Engineer: The target is an RsaL-like HTH domain-containing protein.

Target sequence: MSPINHQISPDMDIKTEKDITPEVAKQLRVGSGLTQRAFWCSVGSNQASGHWFEVGKRKSIPRPIRTLIFLRYVANIDLDVSTIGGAMSMIRIGREISARLEAERAAAAATEAQRIADEAARKAKKFAA

Starting minibinder sequence: SEEEEEDEAAEIAALNQDEDLGAGDPNAGTPEEKLKRKLLKEVAREDLKIYFLRRRMRRAAAQ

Predicted starting complex, target first:
């Protein structure tokens, strides 16, 4: 049986930043066709540190960097952490998005609670009849 | 699930811990680089929070 000829990688077992080891990070970089400088700078690191991770001289990627690798290259979220202005803009916009999403979740929970209450009231009326 | 939400919150909280982001960076220690590292943590925290919120909403919609 011939081996499958493609990189079905990261979406199979990469579920959180904890799965981003130096080996996984290198696979993501190579799979993306990026140089060490382009890949590692895109997530807030630098070429020198990235090289040390990839050759095994540093075994642990800092958690914020692992998180950004996961978000950018596994979750495909467009990130700009290359400049202070870009980072500040992302933080401001991100807080607005989070607040909106939390409001949407609260509204959905309220709707479901109302549905459950209506069903309980209907059942109670049936037994009273 | 409740266990999943607790795990997500713990991952977000862990991003506040000190880590040596400047190892191997010759510009480490400048005020500008220190600010950038602080903002990097905040970007990671905010975008991870959004990622988890959207994932939970996608899973709820699939039910």
């Amino acid at each position: 049986m011939s081996p499958i000829n493609h990189q079905i990688s990261p979406d199979m077992d990469i579920k959180t930043e904890k799965d981003i080891t130096p080996e996984v990070a290198k696979q993501l970089r190579v799979g993306s066709g990026l140089t060490q400088r382009a890949f590692w700078c895109s997530v807030g690191s630098n070429q020198a540190s990235g090289h040390w991770f990839e050759v095994g001289k540093r075994k642990s990627i800092p958690r914020p960097i692992r998180t950004l690798i996961f978000l950018r290259y596994v979750a495909n979220i467009d990130l700009d952490v290359s400049t202070i202005g870009g980072a500040m803009s992302m933080i401001r916009i991100g807080r607005e998005i989070s607040a909106r999403l939390e409001a949407e979740r609260a509204a959905a929970a309220a709707t479901e609670a109302q549905r459950i209450a209506d069903e309980a009231a209907r059942k109670a009326k049936k037994f009273a009849a | 699930s409740e266990e999943e939400e607790e795990d997500e919150a713990a991952e977000i909280a862990a991003l506040n811990q000190d880590e040596d982001l400047g190892a191997g960076d010759p510009n480490a220690g400048t005020p500008e680089e220190k600010l950038k590292r602080k903002l990097l943590k905040e970007v990671a925290r905010e975008d991870l929070k959004i990622y988890f919120l959207r994932r939970r909403m996608r899973r709820a919609a699939a039910q």

Analyst: Every structure and change in binding described here is predicted rather than measured.

Engineer: What do the binder mutations E42H, L53E and R56Q do?

Analyst: They are predicted to be strongly deleterious, so the starting design remains the parent sequence. In the binder's second helix, position 42 loses its salt bridge to target R95, and position 53 leaves target L101 and E102 as the binder shifts. Glutamate may suit that partly acidic patch poorly.

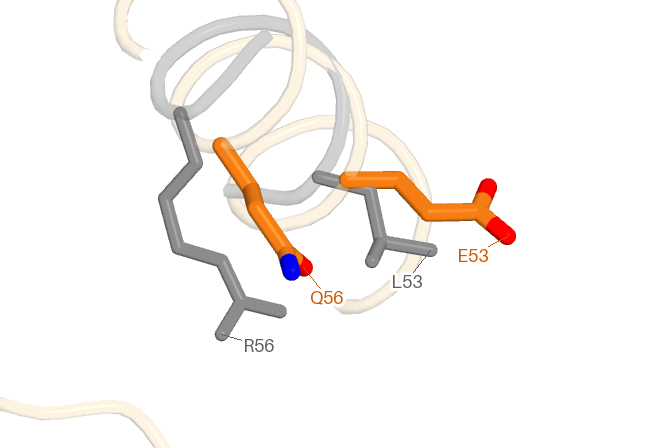
L53E and R56Q, with the old binder laid onto the new pose, show old side chains in gray and new in orange; target residues, blue elsewhere, are too distant to draw. These views use one predicted model apiece and draw its polar contacts as dashes; the text goes by what most predictions agree on, which may be fewer bonds.

Engineer: What about E5A, L15D and L53M?

Analyst: That variant is predicted to bind far worse. No reliable placement emerges, leaving only the old contacts as clues. In the first helix, E5A removes the charge paired with target R105, while L15D replaces a leucine resting against target R63, P64 and T67.

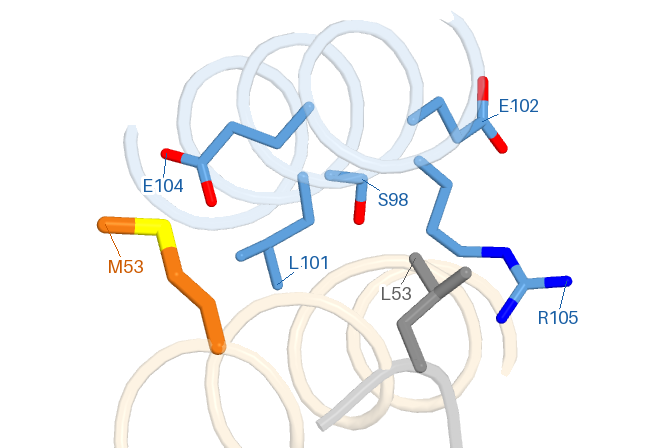
L53M, laid onto the earlier pose, appears with target S98, L101, E102 and R105.

Engineer: And E19D, Y51D and L53I?

Analyst: These are predicted to be highly deleterious. Position 51 abandons the target's hydrophobic F70, L71, A75 and I77 for a salt bridge with target R63. The binder moves, and positions 19 and 53 lose steady contact. The new charge pairing apparently cannot replace the lost packing.

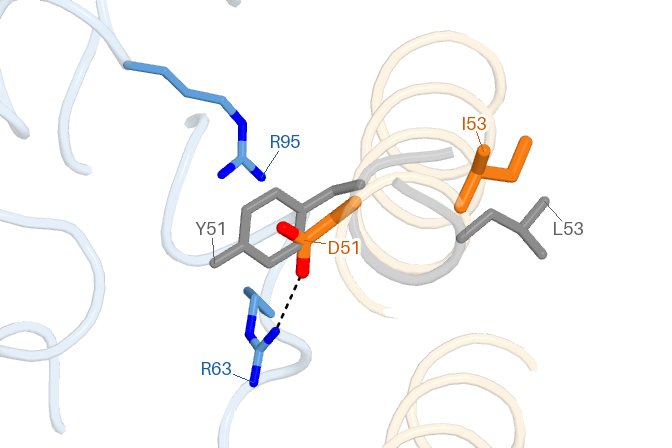
Y51D and L53I appear with target R63 and R95, the old binder laid onto the new pose.

Engineer: How do E5D, D20H and L40F fare?

Analyst: The design is predicted to bind much worse, with no dependable bound arrangement. Binder L40 sits against target G44, L68 and V81, where a rigid ring may not fit, though the other mutations could contribute.

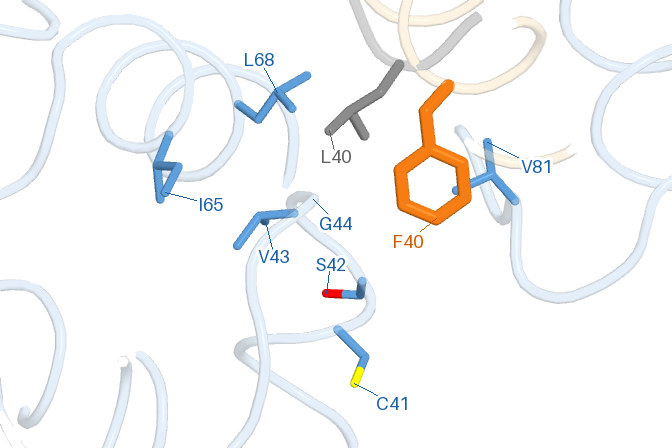
L40F is shown among target G44, I65, L68 and V81.

Engineer: Suppose the step is A14V, D47M and L48W.

Analyst: It is predicted to be neutral, and the parent sequence stays. Binder V14 keeps the contact with target R63, M47 adds target M90, and W48 adds target F70. Binder L15, L39 and L40 each lose some packing, perhaps cancelling those gains.

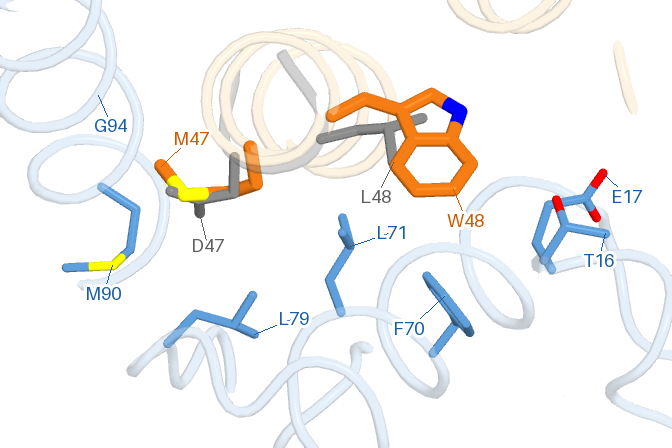
L48W and D47M appear with target F70, L71, L79 and M90.

Engineer: What happens with L15A, E32D and L48Y?

Analyst: The combination is predicted to be severely deleterious and cannot be placed with confidence. Binder L15 and L48 both lie against target T67, so shrinking one while enlarging the other may spoil their fit. E32D also shortens a side chain touching target I84.

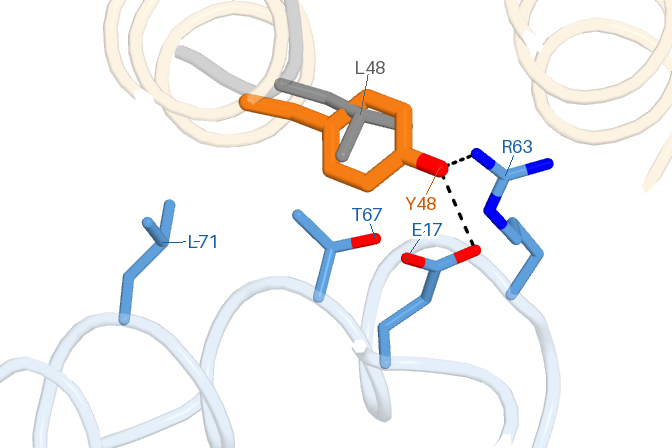
L48Y is drawn with target E17, R63, T67 and L71.

Engineer: How about E11A, I50V and Y51M?

Analyst: They are predicted to be neutral and are not kept. E11A removes a negative charge near target E17. However, binder V50 no longer reaches target S98, and M51 holds target F70 and L71 but loses A75 and I77. Reduced repulsion may balance reduced packing.

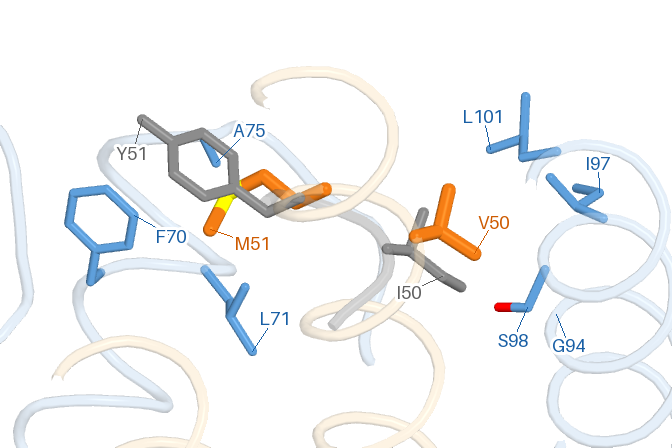
Y51M and I50V appear with target F70, L71, G94 and I97.

Engineer: What comes of I12A, A14I and D47F?

Analyst: This step is predicted to be beneficial and gives the new parent sequence. Aspartate at 47 packs only against target L79, whereas phenylalanine also reaches I77, M90 and G94, a nonpolar surface that plausibly prefers a ring to a charge. Position 14 moves from target R63 to P64 and T67, and position 12 has no steady contact either way. No mutation can be credited alone.

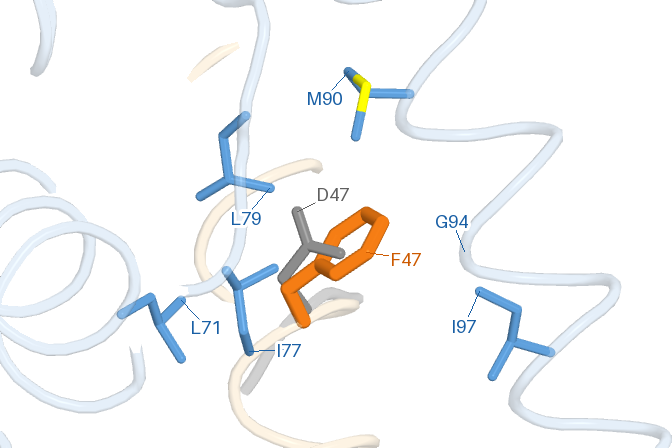
D47F is shown with target I77, L79, M90 and G94.

Engineer: From there, what do K36Y, E42L and V43W do?

Analyst: The result is predicted to bind far worse, and its placement is uncertain. Binder V43 nestles among target V81, A87, M90 and I91, probably leaving little room for tryptophan. E42L also removes the partner of target R95, and K36Y replaces a lysine hydrogen-bonded to the backbone of target S82.

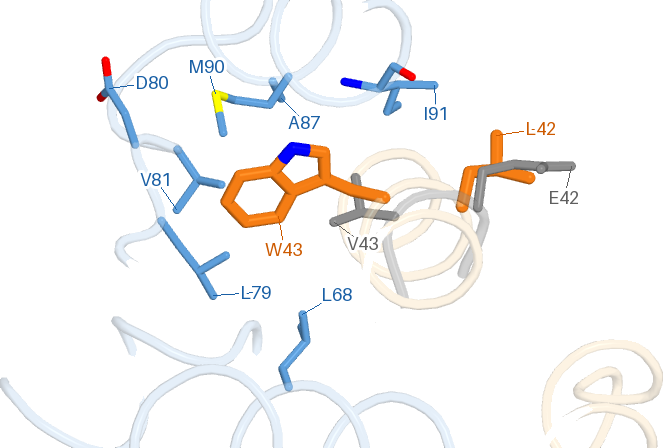
V43W and E42L appear with target V81, A87, M90 and I91.

Engineer: And L21M, G22F and F52H?

Analyst: This design is predicted to bind better, so all three carry forward. In the binder's loop, position 21 keeps target P64 and trades I65 for P62. Binder F22 only grazes target G44, and position 52 stays marginal beside target E17. A salt bridge appears between binder K49 and target E102, but the mutated residues' own contacts do not clearly explain the gain.

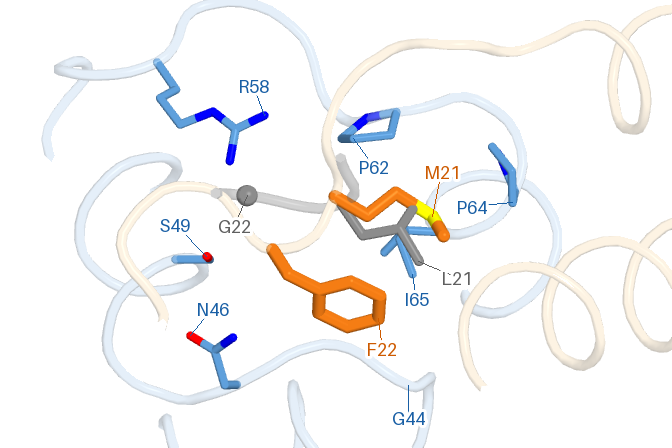
L21M and G22F are drawn with target G44, P62, P64 and I65.

Engineer: What about I14A, K36R and H52F?

Analyst: They are predicted to be deleterious. Alanine at 14 gives up packing against target R63, P64 and T67, and position 52 loses its faint contact. Binder R36 gains hydrogen bonds to the target backbone at G44 and V81, apparently without making up the difference.

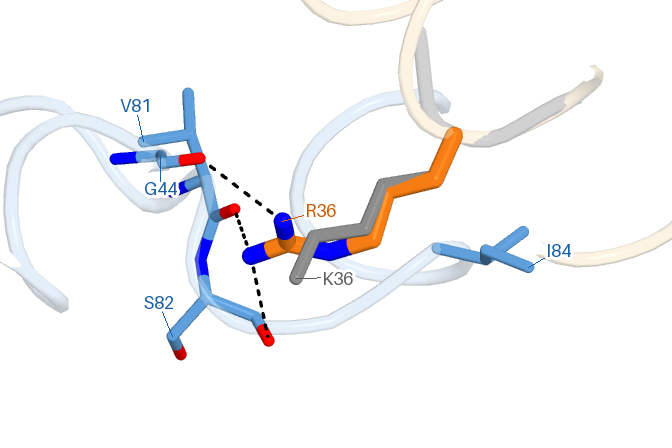
K36R appears with target G44, V81, S82 and I84.

Engineer: How do Q17E, F47M and K49R compare?

Analyst: The set is predicted to be neutral, leaving the parent sequence unchanged. Position 47 retains only target M90, but the new glutamate forms a salt bridge with target R63, and arginine preserves the one with target E102. Charge pairing may offset the loss of the ring.

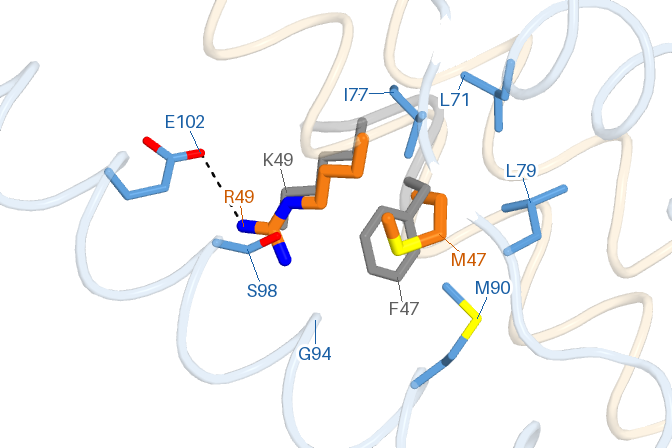
F47M and K49R are shown with target I77, L79, M90 and E102.

Engineer: What follows from I14D, M21F and E46R?

Analyst: That variant is predicted to bind worse. Aspartate at 14 loses the isoleucine's packing, and position 21 loses target P62. Arginine at 46 gives up a hydrogen bond to target S98 and puts positive charge beside target R95, which probably repels it.

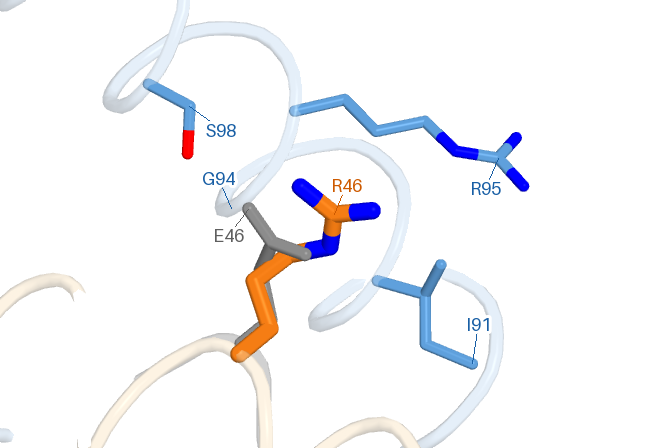
E46R appears with target I91, G94, R95 and S98.

Engineer: And A13K, V43Y and L48I?

Analyst: Together they are predicted to be strongly deleterious. The binder shifts, with Y43 leaving target A87 and I91 for I77 and D78, and position 48 moving from target T67 to L71. Binder K13 lands near the like-charged target K18. As with tryptophan, a large ring at 43 may not fit the original site.

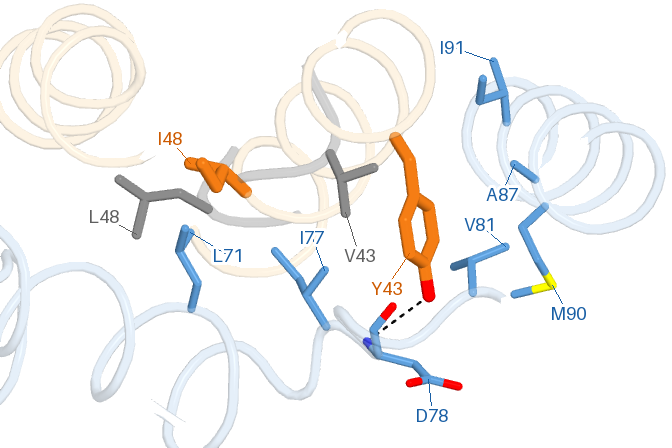
V43Y and L48I are drawn with target L71, I77, D78, V81 and M90.

Engineer: What do A10D, Q17D and E33A bring?

Analyst: They are predicted to be beneficial and join the parent sequence. Position 10, previously hardly in contact, forms a salt bridge with target K18, despite the nearby negative target E17. Binder D17 lies against target R63 and P64 without glutamine's hydrogen bond to the R63 backbone, while position 33 still lacks steady contact. The loop also gains hydrogen bonds to target S49, R58 and S60, so some benefit may be indirect.

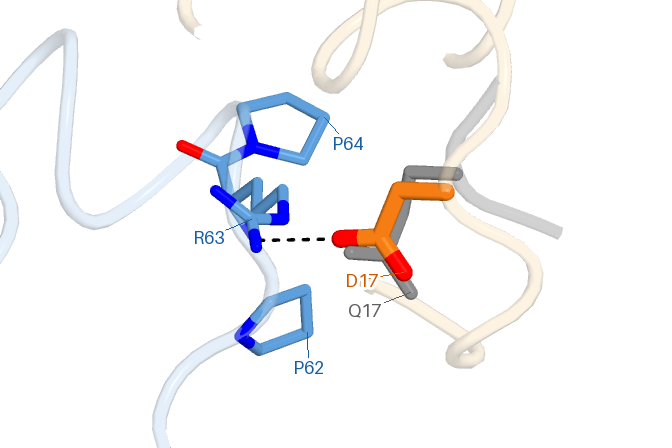
Q17D appears with target P62, R63 and P64.

Engineer: How about D10E, D20W and A23Y?

Analyst: The design is predicted to bind worse. Glutamate at 10 keeps the charge but loses the salt bridge to target K18. Binder Y23 adds packing against target F53, yet position 20 loses its backbone hydrogen bond to target R58, and binder E19 its bond to target S60. Bulky rings may unsettle the loop.

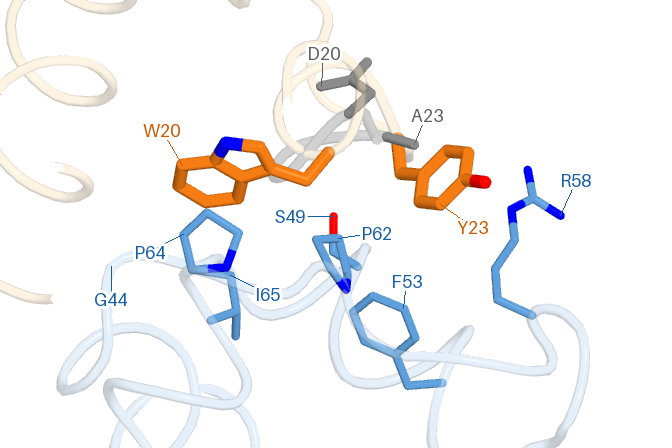
A23Y and D20W are shown with target S49, F53, R58 and P62.

Engineer: What happens with E4F, I14L and K49Y?

Analyst: This step is predicted to be deleterious. Binder L14 keeps target P64 and T67 and adds R63, while Y49 gains a hydrogen bond to target E102. However, E4F removes a salt bridge with target R105, and binder A23 and K36 lose hydrogen bonds. Those losses may outweigh the gains.

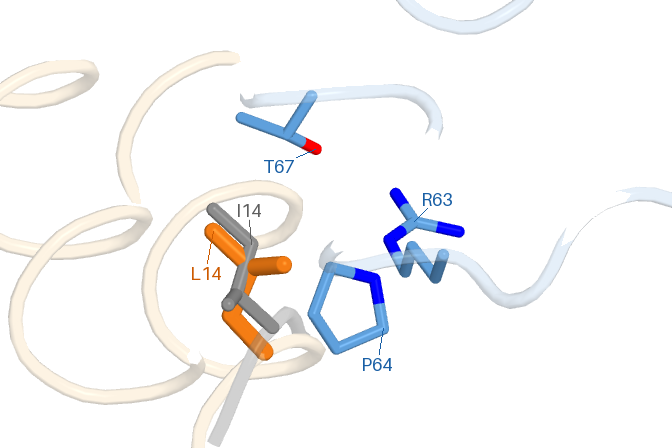
I14L appears with target R63, P64 and T67.

Engineer: Which design is best overall?

Analyst: The one carrying A10D, I12A, A14I, Q17D, L21M, G22F, E33A, D47F and F52H. It is predicted to bind far better than the start, with a confidently modelled interface.

Its sequence: SEEEEEDEADEAAILNDDEDMFAGDPNAGTPEAKLKRKLLKEVAREFLKIYHLRRRMRRAAAQ

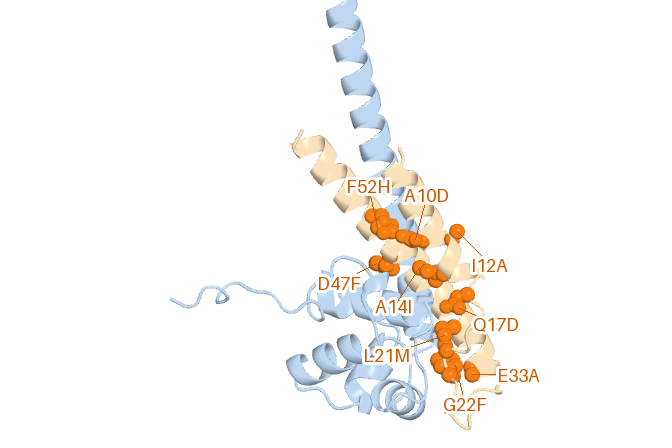
The final complex shows the target in pale blue, the binder in pale orange, and side chains differing from the start as orange spheres.

Engineer: What does this target want from a binder?

Analyst: The predictions favor a hydrophobic face on the second helix. Binder L39, L40 and V43 cover the target around L68, V81, A87 and I91. Binder F47, I50 and Y51 meet target M90, I97 and F70, and binder L53 and M57 reach target L101. Methionine appears tolerable at 47 or 51. Nonpolar binder I14 and M21 flank target P64, while the loop supplies hydrogen bonds. Around that core, acidic side chains at binder positions 4, 10 and 42 pair with target R105, K18 and R95.

Because the mutations come in groups, individual preferences are inferences. With that caution, the predictions favor avoiding large rings at binder positions 40 and 43, acids at 14, 15, 51 and 53, and positive charge at 46.